# Designing a minibinder against a MoaD/ThiS family protein

The target was a MoaD/ThiS family protein from a Bacillota bacterium.

Target sequence: MRIKVFAGMKHFFGQKEEIDLSLEEPCSVGELTEKLNLPEDLHFVVVRDGQSLGSDDLVSDNDQVSLVRFVSGG

Starting minibinder sequence: HSVRERMRLLISKMKKSYKKFKKKHPGNYAALFRLQSLIDAAIDTYKESVDEEALKVTEFLYREFEKKIKSQ

Backbone model:
Amino acid sequence: MRIKVFAGMKHFFGQKEEIDLSLEEPCSVGELTEKLNLPEDLHFVVVRDGQSLGSDDLVSDNDQVSLVRFVSGG
Amino acid sequence: HSVRERMRLLISKMKKSYKKFKKKHPGNYAALFRLQSLIDAAIDTYKESVDEEALKVTEFLYREFEKKIKSQ
């Protein structure tokens, strides 16, 4: 799968804007977060086709998603 | 009509609405920080790429911005 990194997420991926990740089977967004080794306290959203995905939503190897960070303390 | 123009328009709409909101609610610091964060994310997205996926992210940020305005 292809992962685009936006809006302050670059720090966690060595300033890369795009990441390729191979999935053998569909996984949840929660599992994806663990595979990416992102901090548990990081507030970000996974966006597919302009729609946010929840932790239980599934992604597959043929998906393209964007990671977007914004401050939730508003 | 172009992706670039549509992204710029959405950012401009957010900036305009932010100014109006700040004028009406200058002491609502939490809301102002959230709204500014959404604008900043849209600007950063625009600086990084101008393509259909970046436009979809910008549209998502605009919807989140509008939700926050309406919830106040």

All structures and binding outcomes described here were computed rather than measured.

## The binder's loop and helix 3

The first mutant carried S49T, in a binder loop, and was computed to be about level with the starting design. The start had no reliably modelled binding pose, so S49 had no contacts to compare. T49, larger by a methyl group, only grazed the target's K4 and E17. The starting design remained the running best.

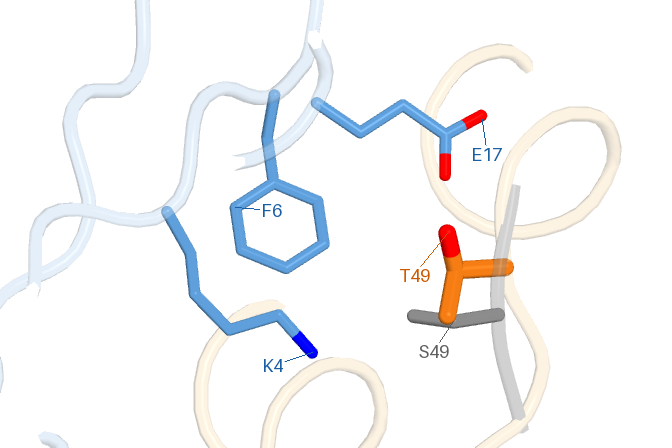
S49T is shown with target K4, F6 and E17, with the old side chain gray, the new one orange and the target's residues blue, as in all close-ups. Only one of the repeated predictions is pictured each time, with dashes for its possible hydrogen bonds; the description keeps to bonds found in a majority of the models.

K68Q, in binder helix 3, was neither favored nor disfavored by the calculation. The change replaced a positive charge with a neutral amide, and Q68 made no consistent contact with the target. Lysine was retained.

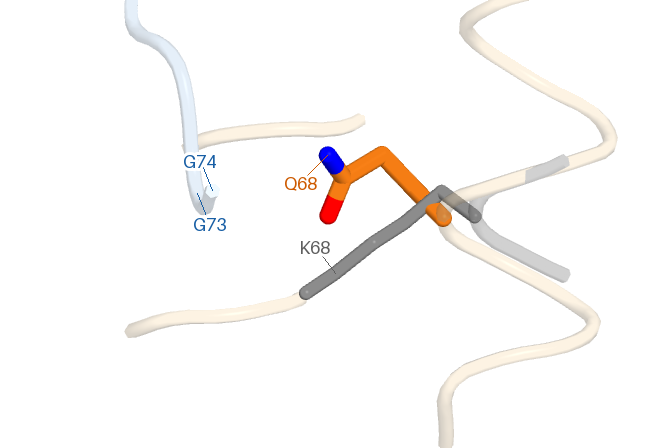
K68Q is shown with target G73 and G74.

With R63Q, also in helix 3, predicted affinity stayed about the same. The binder could not be placed reliably with either arginine or glutamine, so there were no contacts to interpret, and the change was dropped.

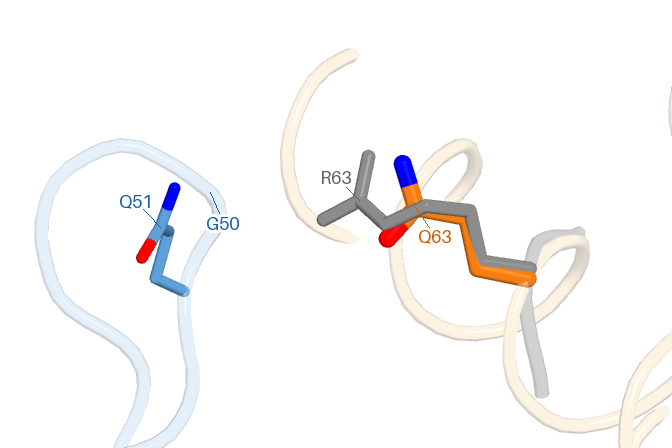
R63Q is shown with target G50 and Q51.

The helix 3 change E53M was computed to be roughly neutral. Exchanging a carboxylate for a flexible hydrophobic side chain left the pose as uncertain as before, and the binder kept E53.

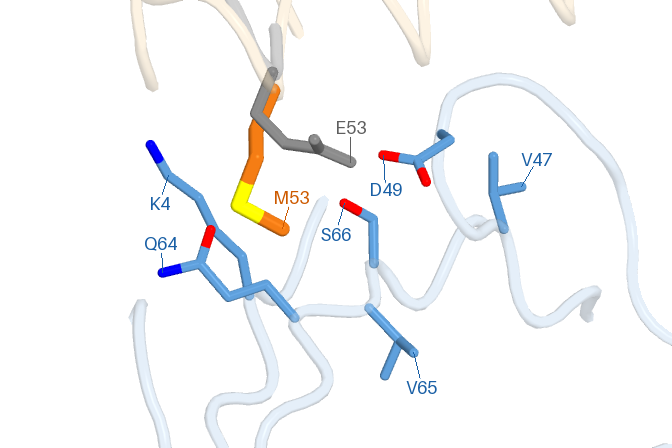
E53M is shown with target residues including K4, V47, Q64 and S66.

R63H put a histidine into helix 3 and was expected to leave affinity essentially unchanged. Like glutamine at this position, the shorter, mostly uncharged imidazole gave no dependable pose. Arginine stayed.

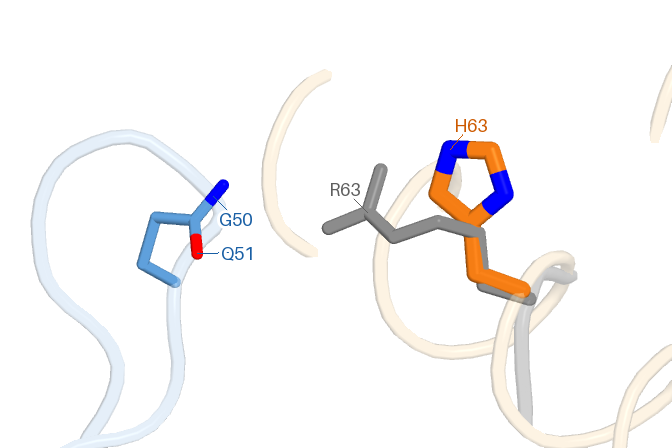
R63H is shown with target G50 and Q51.

V57D, in the same helix, was disfavored by the calculation. Neither the mutant nor the start had a trustworthy pose, so contacts could not explain the loss. Replacing a hydrophobic side chain with a charged one may have spoiled a surface suited to burial. The starting design was still the running best.

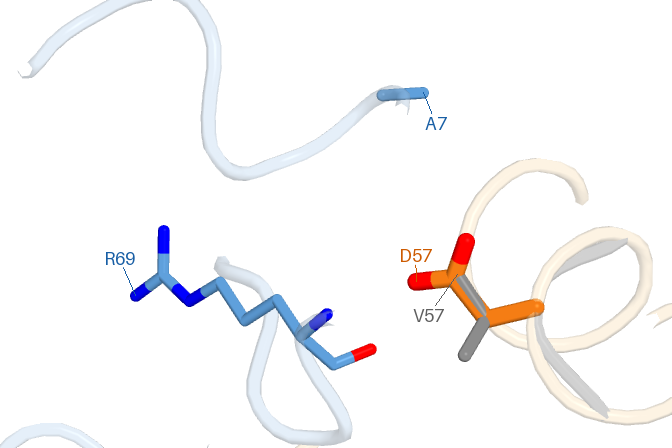
V57D is shown with target A7 and R69, with the old binder laid onto the new pose.

## Helix 2 and the target's loops

With D44Q, in binder helix 2, the modelled interface improved greatly. The aspartate design had lacked a settled pose, whereas the mutant had one, with Q44 resting against A7 in a target loop. A carboxylate is costly to strip of water, and an alanine methyl group offers it nothing in return. The longer, neutral glutamine probably fitted this spot at a lower cost. The mutant became the running best.

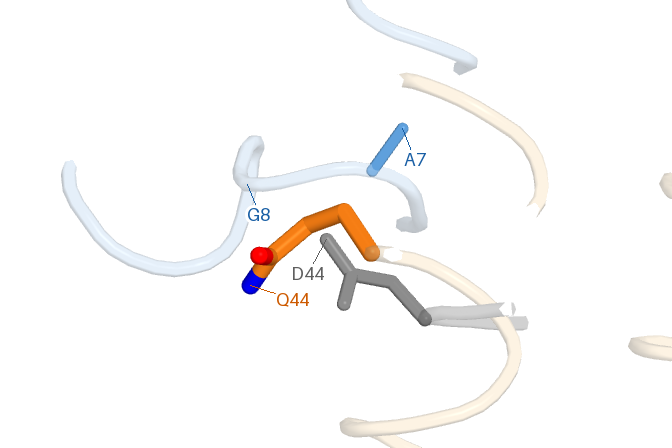
D44Q is shown with target A7 and G8.

F33Y, made in helix 2 of the design carrying Q44, left the computed outcome about where it was. F33 had lain against target G73, while Y33 lay against target V71 in the same C-terminal stretch. The added hydroxyl and the switch of partner brought no evident advantage, and phenylalanine was kept.

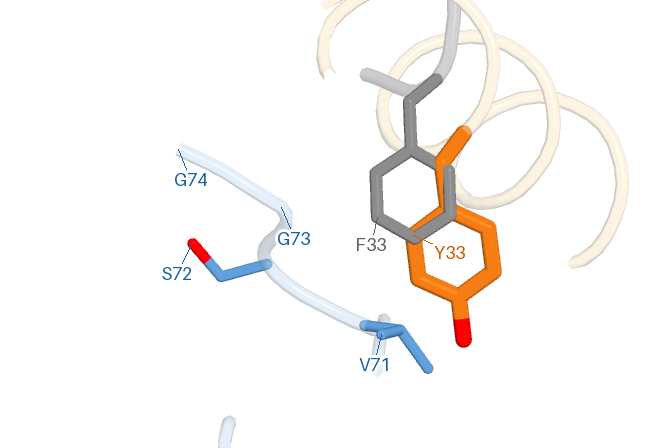
F33Y is shown with target V71, S72, G73 and G74.

E48D, which shortened an acidic side chain in helix 2, was computed to be unfavorable. E48 had hydrogen-bonded to the backbone of target A7 and G8 and had packed against A7. D48 kept the bond to A7 but lost both the bond to G8 and the packing. It formed a salt bridge with target K10, and binder D51 gained another with target K4. These ion pairs apparently did not repay the loss of glutamate's fit against the loop, perhaps because salt bridges exposed to water often contribute little. E48 was retained.

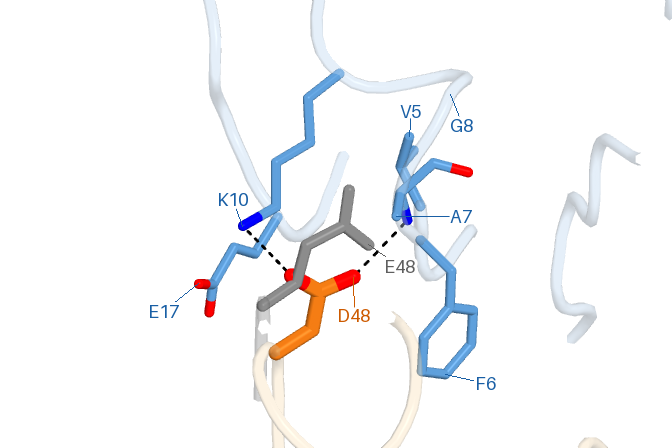
E48D is shown with target residues including A7, G8 and K10.

## Helix 3 and the target's sheet

The modelled interface deteriorated sharply with V57Q in helix 3. In the running best, V57 sat against F6 and V68, both hydrophobic residues on the target's strands. With glutamine, the binder no longer had a reliable pose. A polar amide would be poorly matched to this patch, an inference that also fitted the earlier loss with aspartate. The change was discarded.

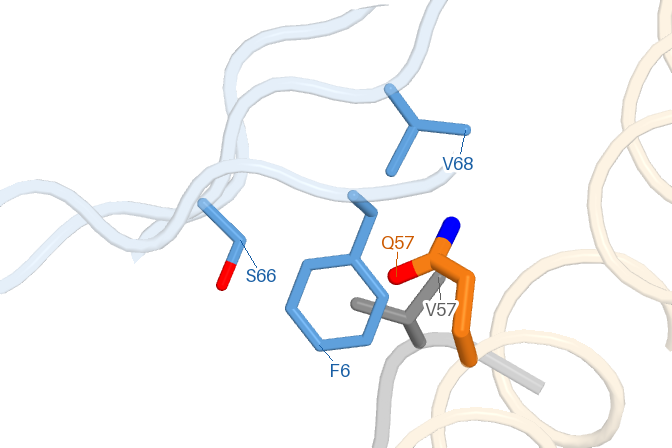
V57Q is shown with target F6, S66 and V68.

F60A, about one turn farther along helix 3, was expected to reduce affinity greatly. The phenyl ring had covered target V45, V47 and S52, and the alanine mutant could not be placed with confidence. A methyl group probably could not span that surface, suggesting that the ring served as an anchor. The running best kept F60.

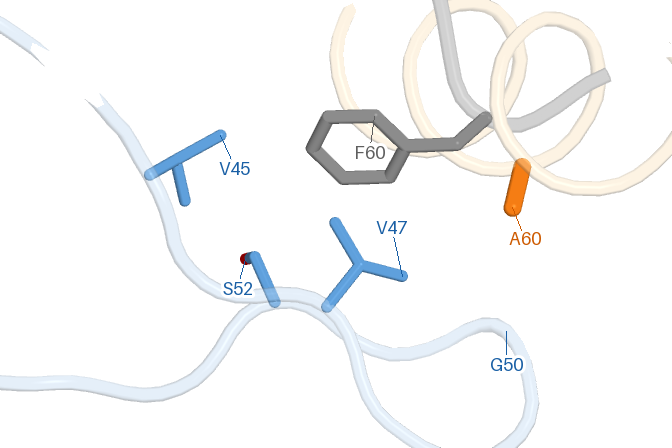
F60A is shown with target V45, V47, G50 and S52.

The calculation was largely indifferent to R63N in helix 3. R63 had made a hydrogen bond to the backbone of target G50, whereas N63 had no lasting target contact. That bond therefore seemed to contribute little, perhaps because water could readily take its place. The change was not carried forward.

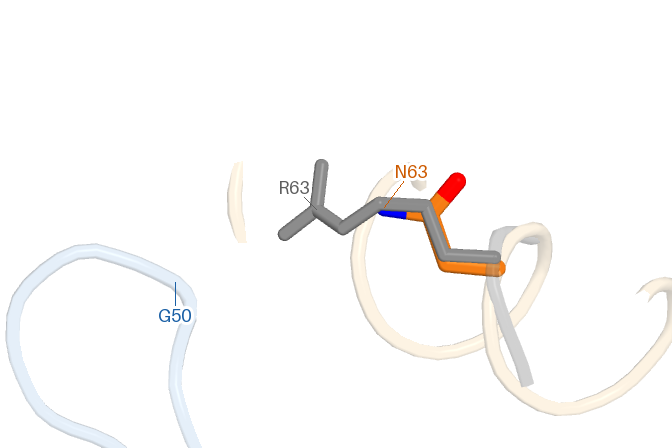
R63N is shown with target G50.

## Nonpolar side chains on helices 2 and 3

L38A, in helix 2, was strongly favored by the calculation. Both leucine and alanine touched target F70, but in the mutant, binder F60 and E64 on helix 3 also reached that ring. The bulkier leucine may have kept F70 from settling between the two helices. On this reading, trimming one side chain allowed its neighbors to make a better fit. The mutant, now carrying D44Q and L38A, became the running best.

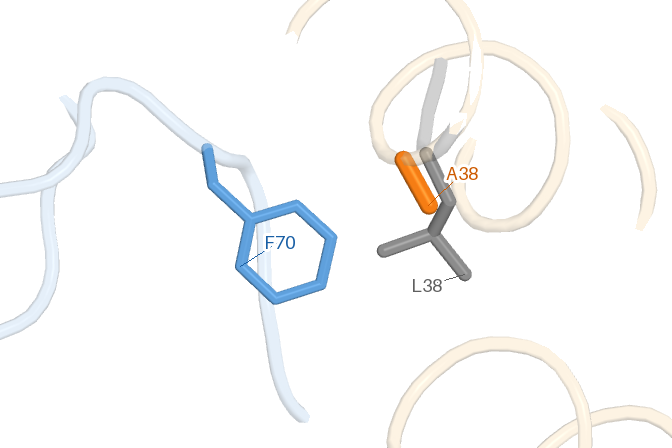
L38A is shown with target F70.

V57I, in helix 3, was computed to be favorable. Isoleucine met the same target residues as valine, F6 and V68. Its extra carbon probably filled the space against them more completely while preserving the branched, nonpolar character that aspartate and glutamine had lacked. I57 joined Q44 and A38 in the running best.

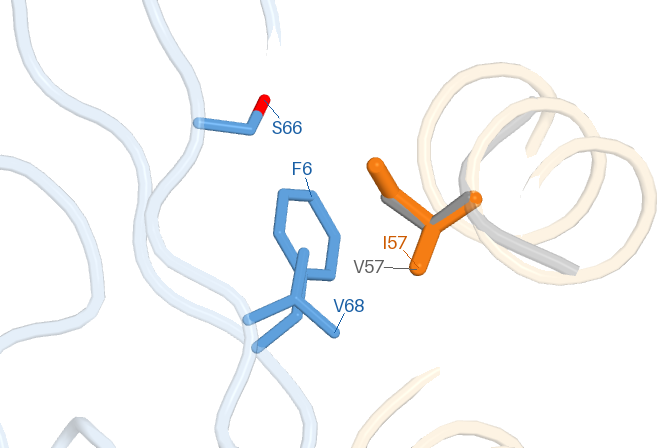
V57I is shown with target F6, S66 and V68.

Predicted affinity hardly moved with F33L in helix 2. In the running best, F33 now leaned on target V71, while the smaller L33 found no regular partner. The aromatic contact appeared dispensable, but removing it gained nothing, so F33 stayed.

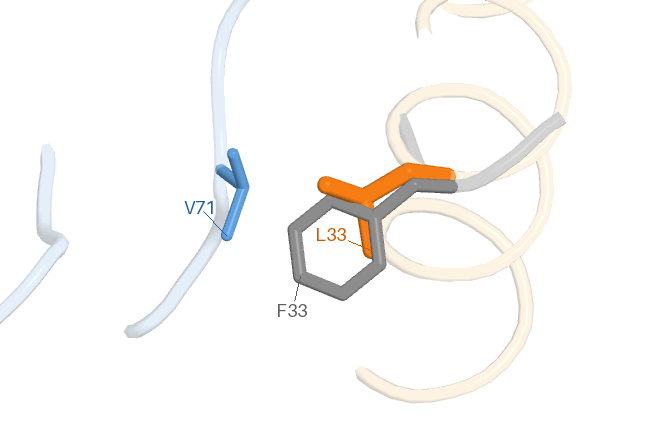
F33L is shown with target V71.

The calculation strongly disfavored F60R in helix 3. F60 had been in contact with target V45, V47, S52 and F70, and arginine left the pose unresolved. Arginine is large, but its charged tip is ill suited to a mostly nonpolar surface. Together with F60A, this suggested that the position needed both bulk and hydrophobicity. Phenylalanine was retained.

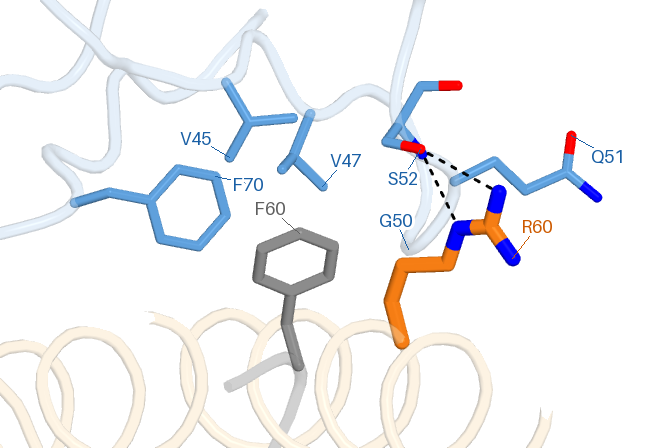
F60R is shown with target residues including V45, V47, S52 and F70.

## Contacts near the target's N- and C-termini

E48K reversed a charge in helix 2 and was computed to be highly unfavorable. E48 had hydrogen-bonded to the backbone of target A7 and G8 and rested against A7 and K10. The lysine mutant had no dependable pose. Lysine's side chain cannot accept hydrogen bonds from backbone amides, and it may also have been repelled by target K10. Since aspartate had fallen short too, both the carboxylate and its reach seemed to matter. The change was rejected.

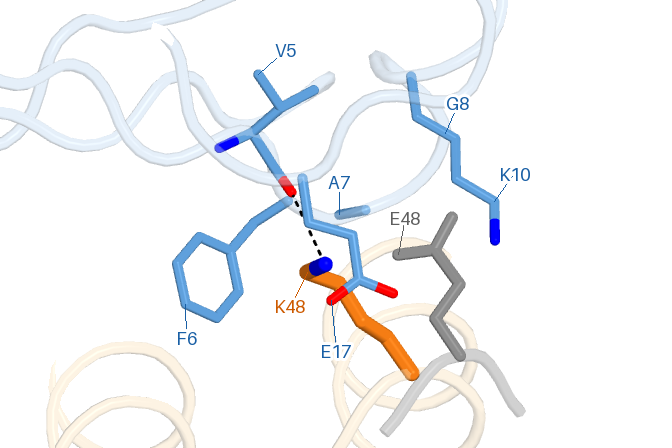
E48K is shown with target residues including A7, G8 and K10.

E53Q, in helix 3, was expected neither to enhance nor to reduce affinity appreciably. E53 had lain against target K4 and F6, while Q53 kept only the contact with F6. Neither the negative charge nor the contact with K4 appeared important, and the running best was unchanged.

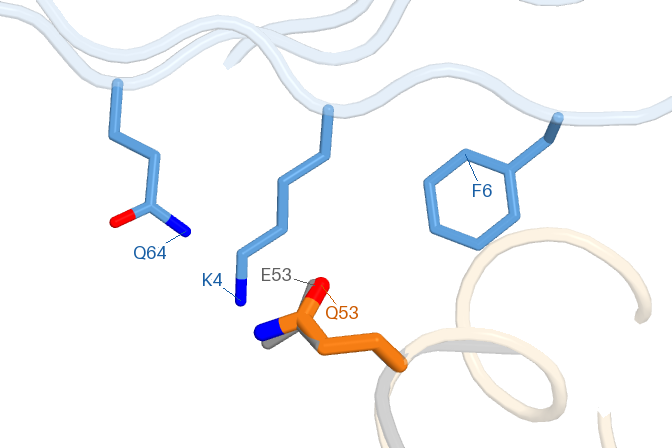
E53Q is shown with target K4, F6 and Q64.

With F33I in helix 2, the modelled interface was about as good as before. Isoleucine, like leucine, gave up the contact that F33 had made with target V71 and formed no steady replacement. The position again seemed tolerant, and the change was not adopted.

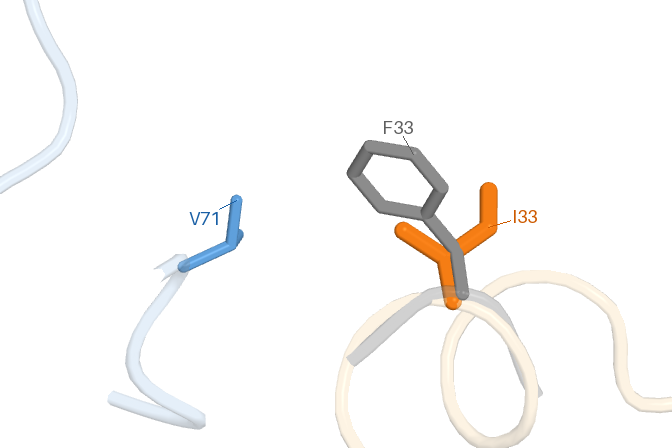
F33I is shown with target V71.

## The whole interface

The best design overall carried L38A, D44Q and V57I. It was strongly favored over the start by the calculation, and its interface was predicted with confidence.

Final sequence: HSVRERMRLLISKMKKSYKKFKKKHPGNYAALFRLQSAIDAAIQTYKESVDEEALKITEFLYREFEKKIKSQ

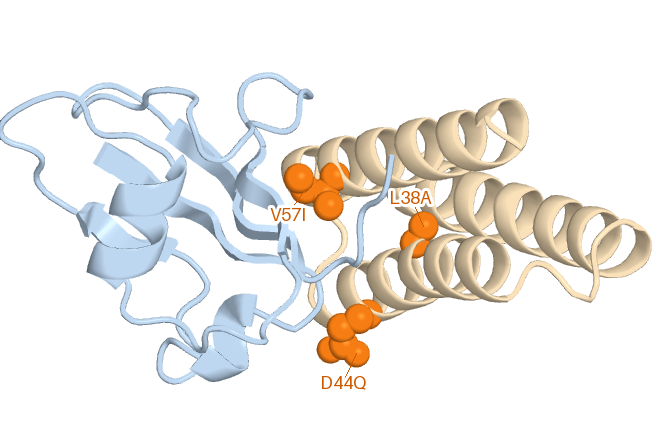
The whole final complex is shown with the target pale blue, the binder pale orange and the side chains that differ from the start as orange spheres.

The predictions favored a binder that laid a hydrophobic face of helix 3 across the target's strands. Binder position 57 called for a nonpolar side chain against target F6 and V68, with isoleucine preferred to valine. Position 60 did best with a large hydrophobic ring, phenylalanine, against target V45, V47, S52 and F70. Binder L61 extended this face over target V68 and F70, although it was never varied. On helix 2, a small alanine was preferred to leucine at position 38, probably because it let target F70 meet binder F60 and E64.

At the target's A7 and G8 loop, the predictions favored neutral glutamine over aspartate at binder position 44, and a glutamate at position 48 long enough to hydrogen-bond to the backbone of both residues. Toward the target's C-terminus, binder S37 hydrogen-bonded to the backbone of target V71 and binder R34 touched target G73, but the value of these contacts went untested. Binder positions 33, 53 and 63 tolerated every replacement tried. So did 49 and 68, although these were examined only in the poorly defined starting design.

The changes to avoid, according to the predictions, were polar or charged side chains at 57, a small or positively charged one at 60, a return to leucine at 38 or aspartate at 44, and a shorter acid or a reversed charge at 48. Expected affinity was best served by closely fitted nonpolar packing on the target's sheet and F70, together with a glutamate that reached the backbone of its A7 and G8 loop.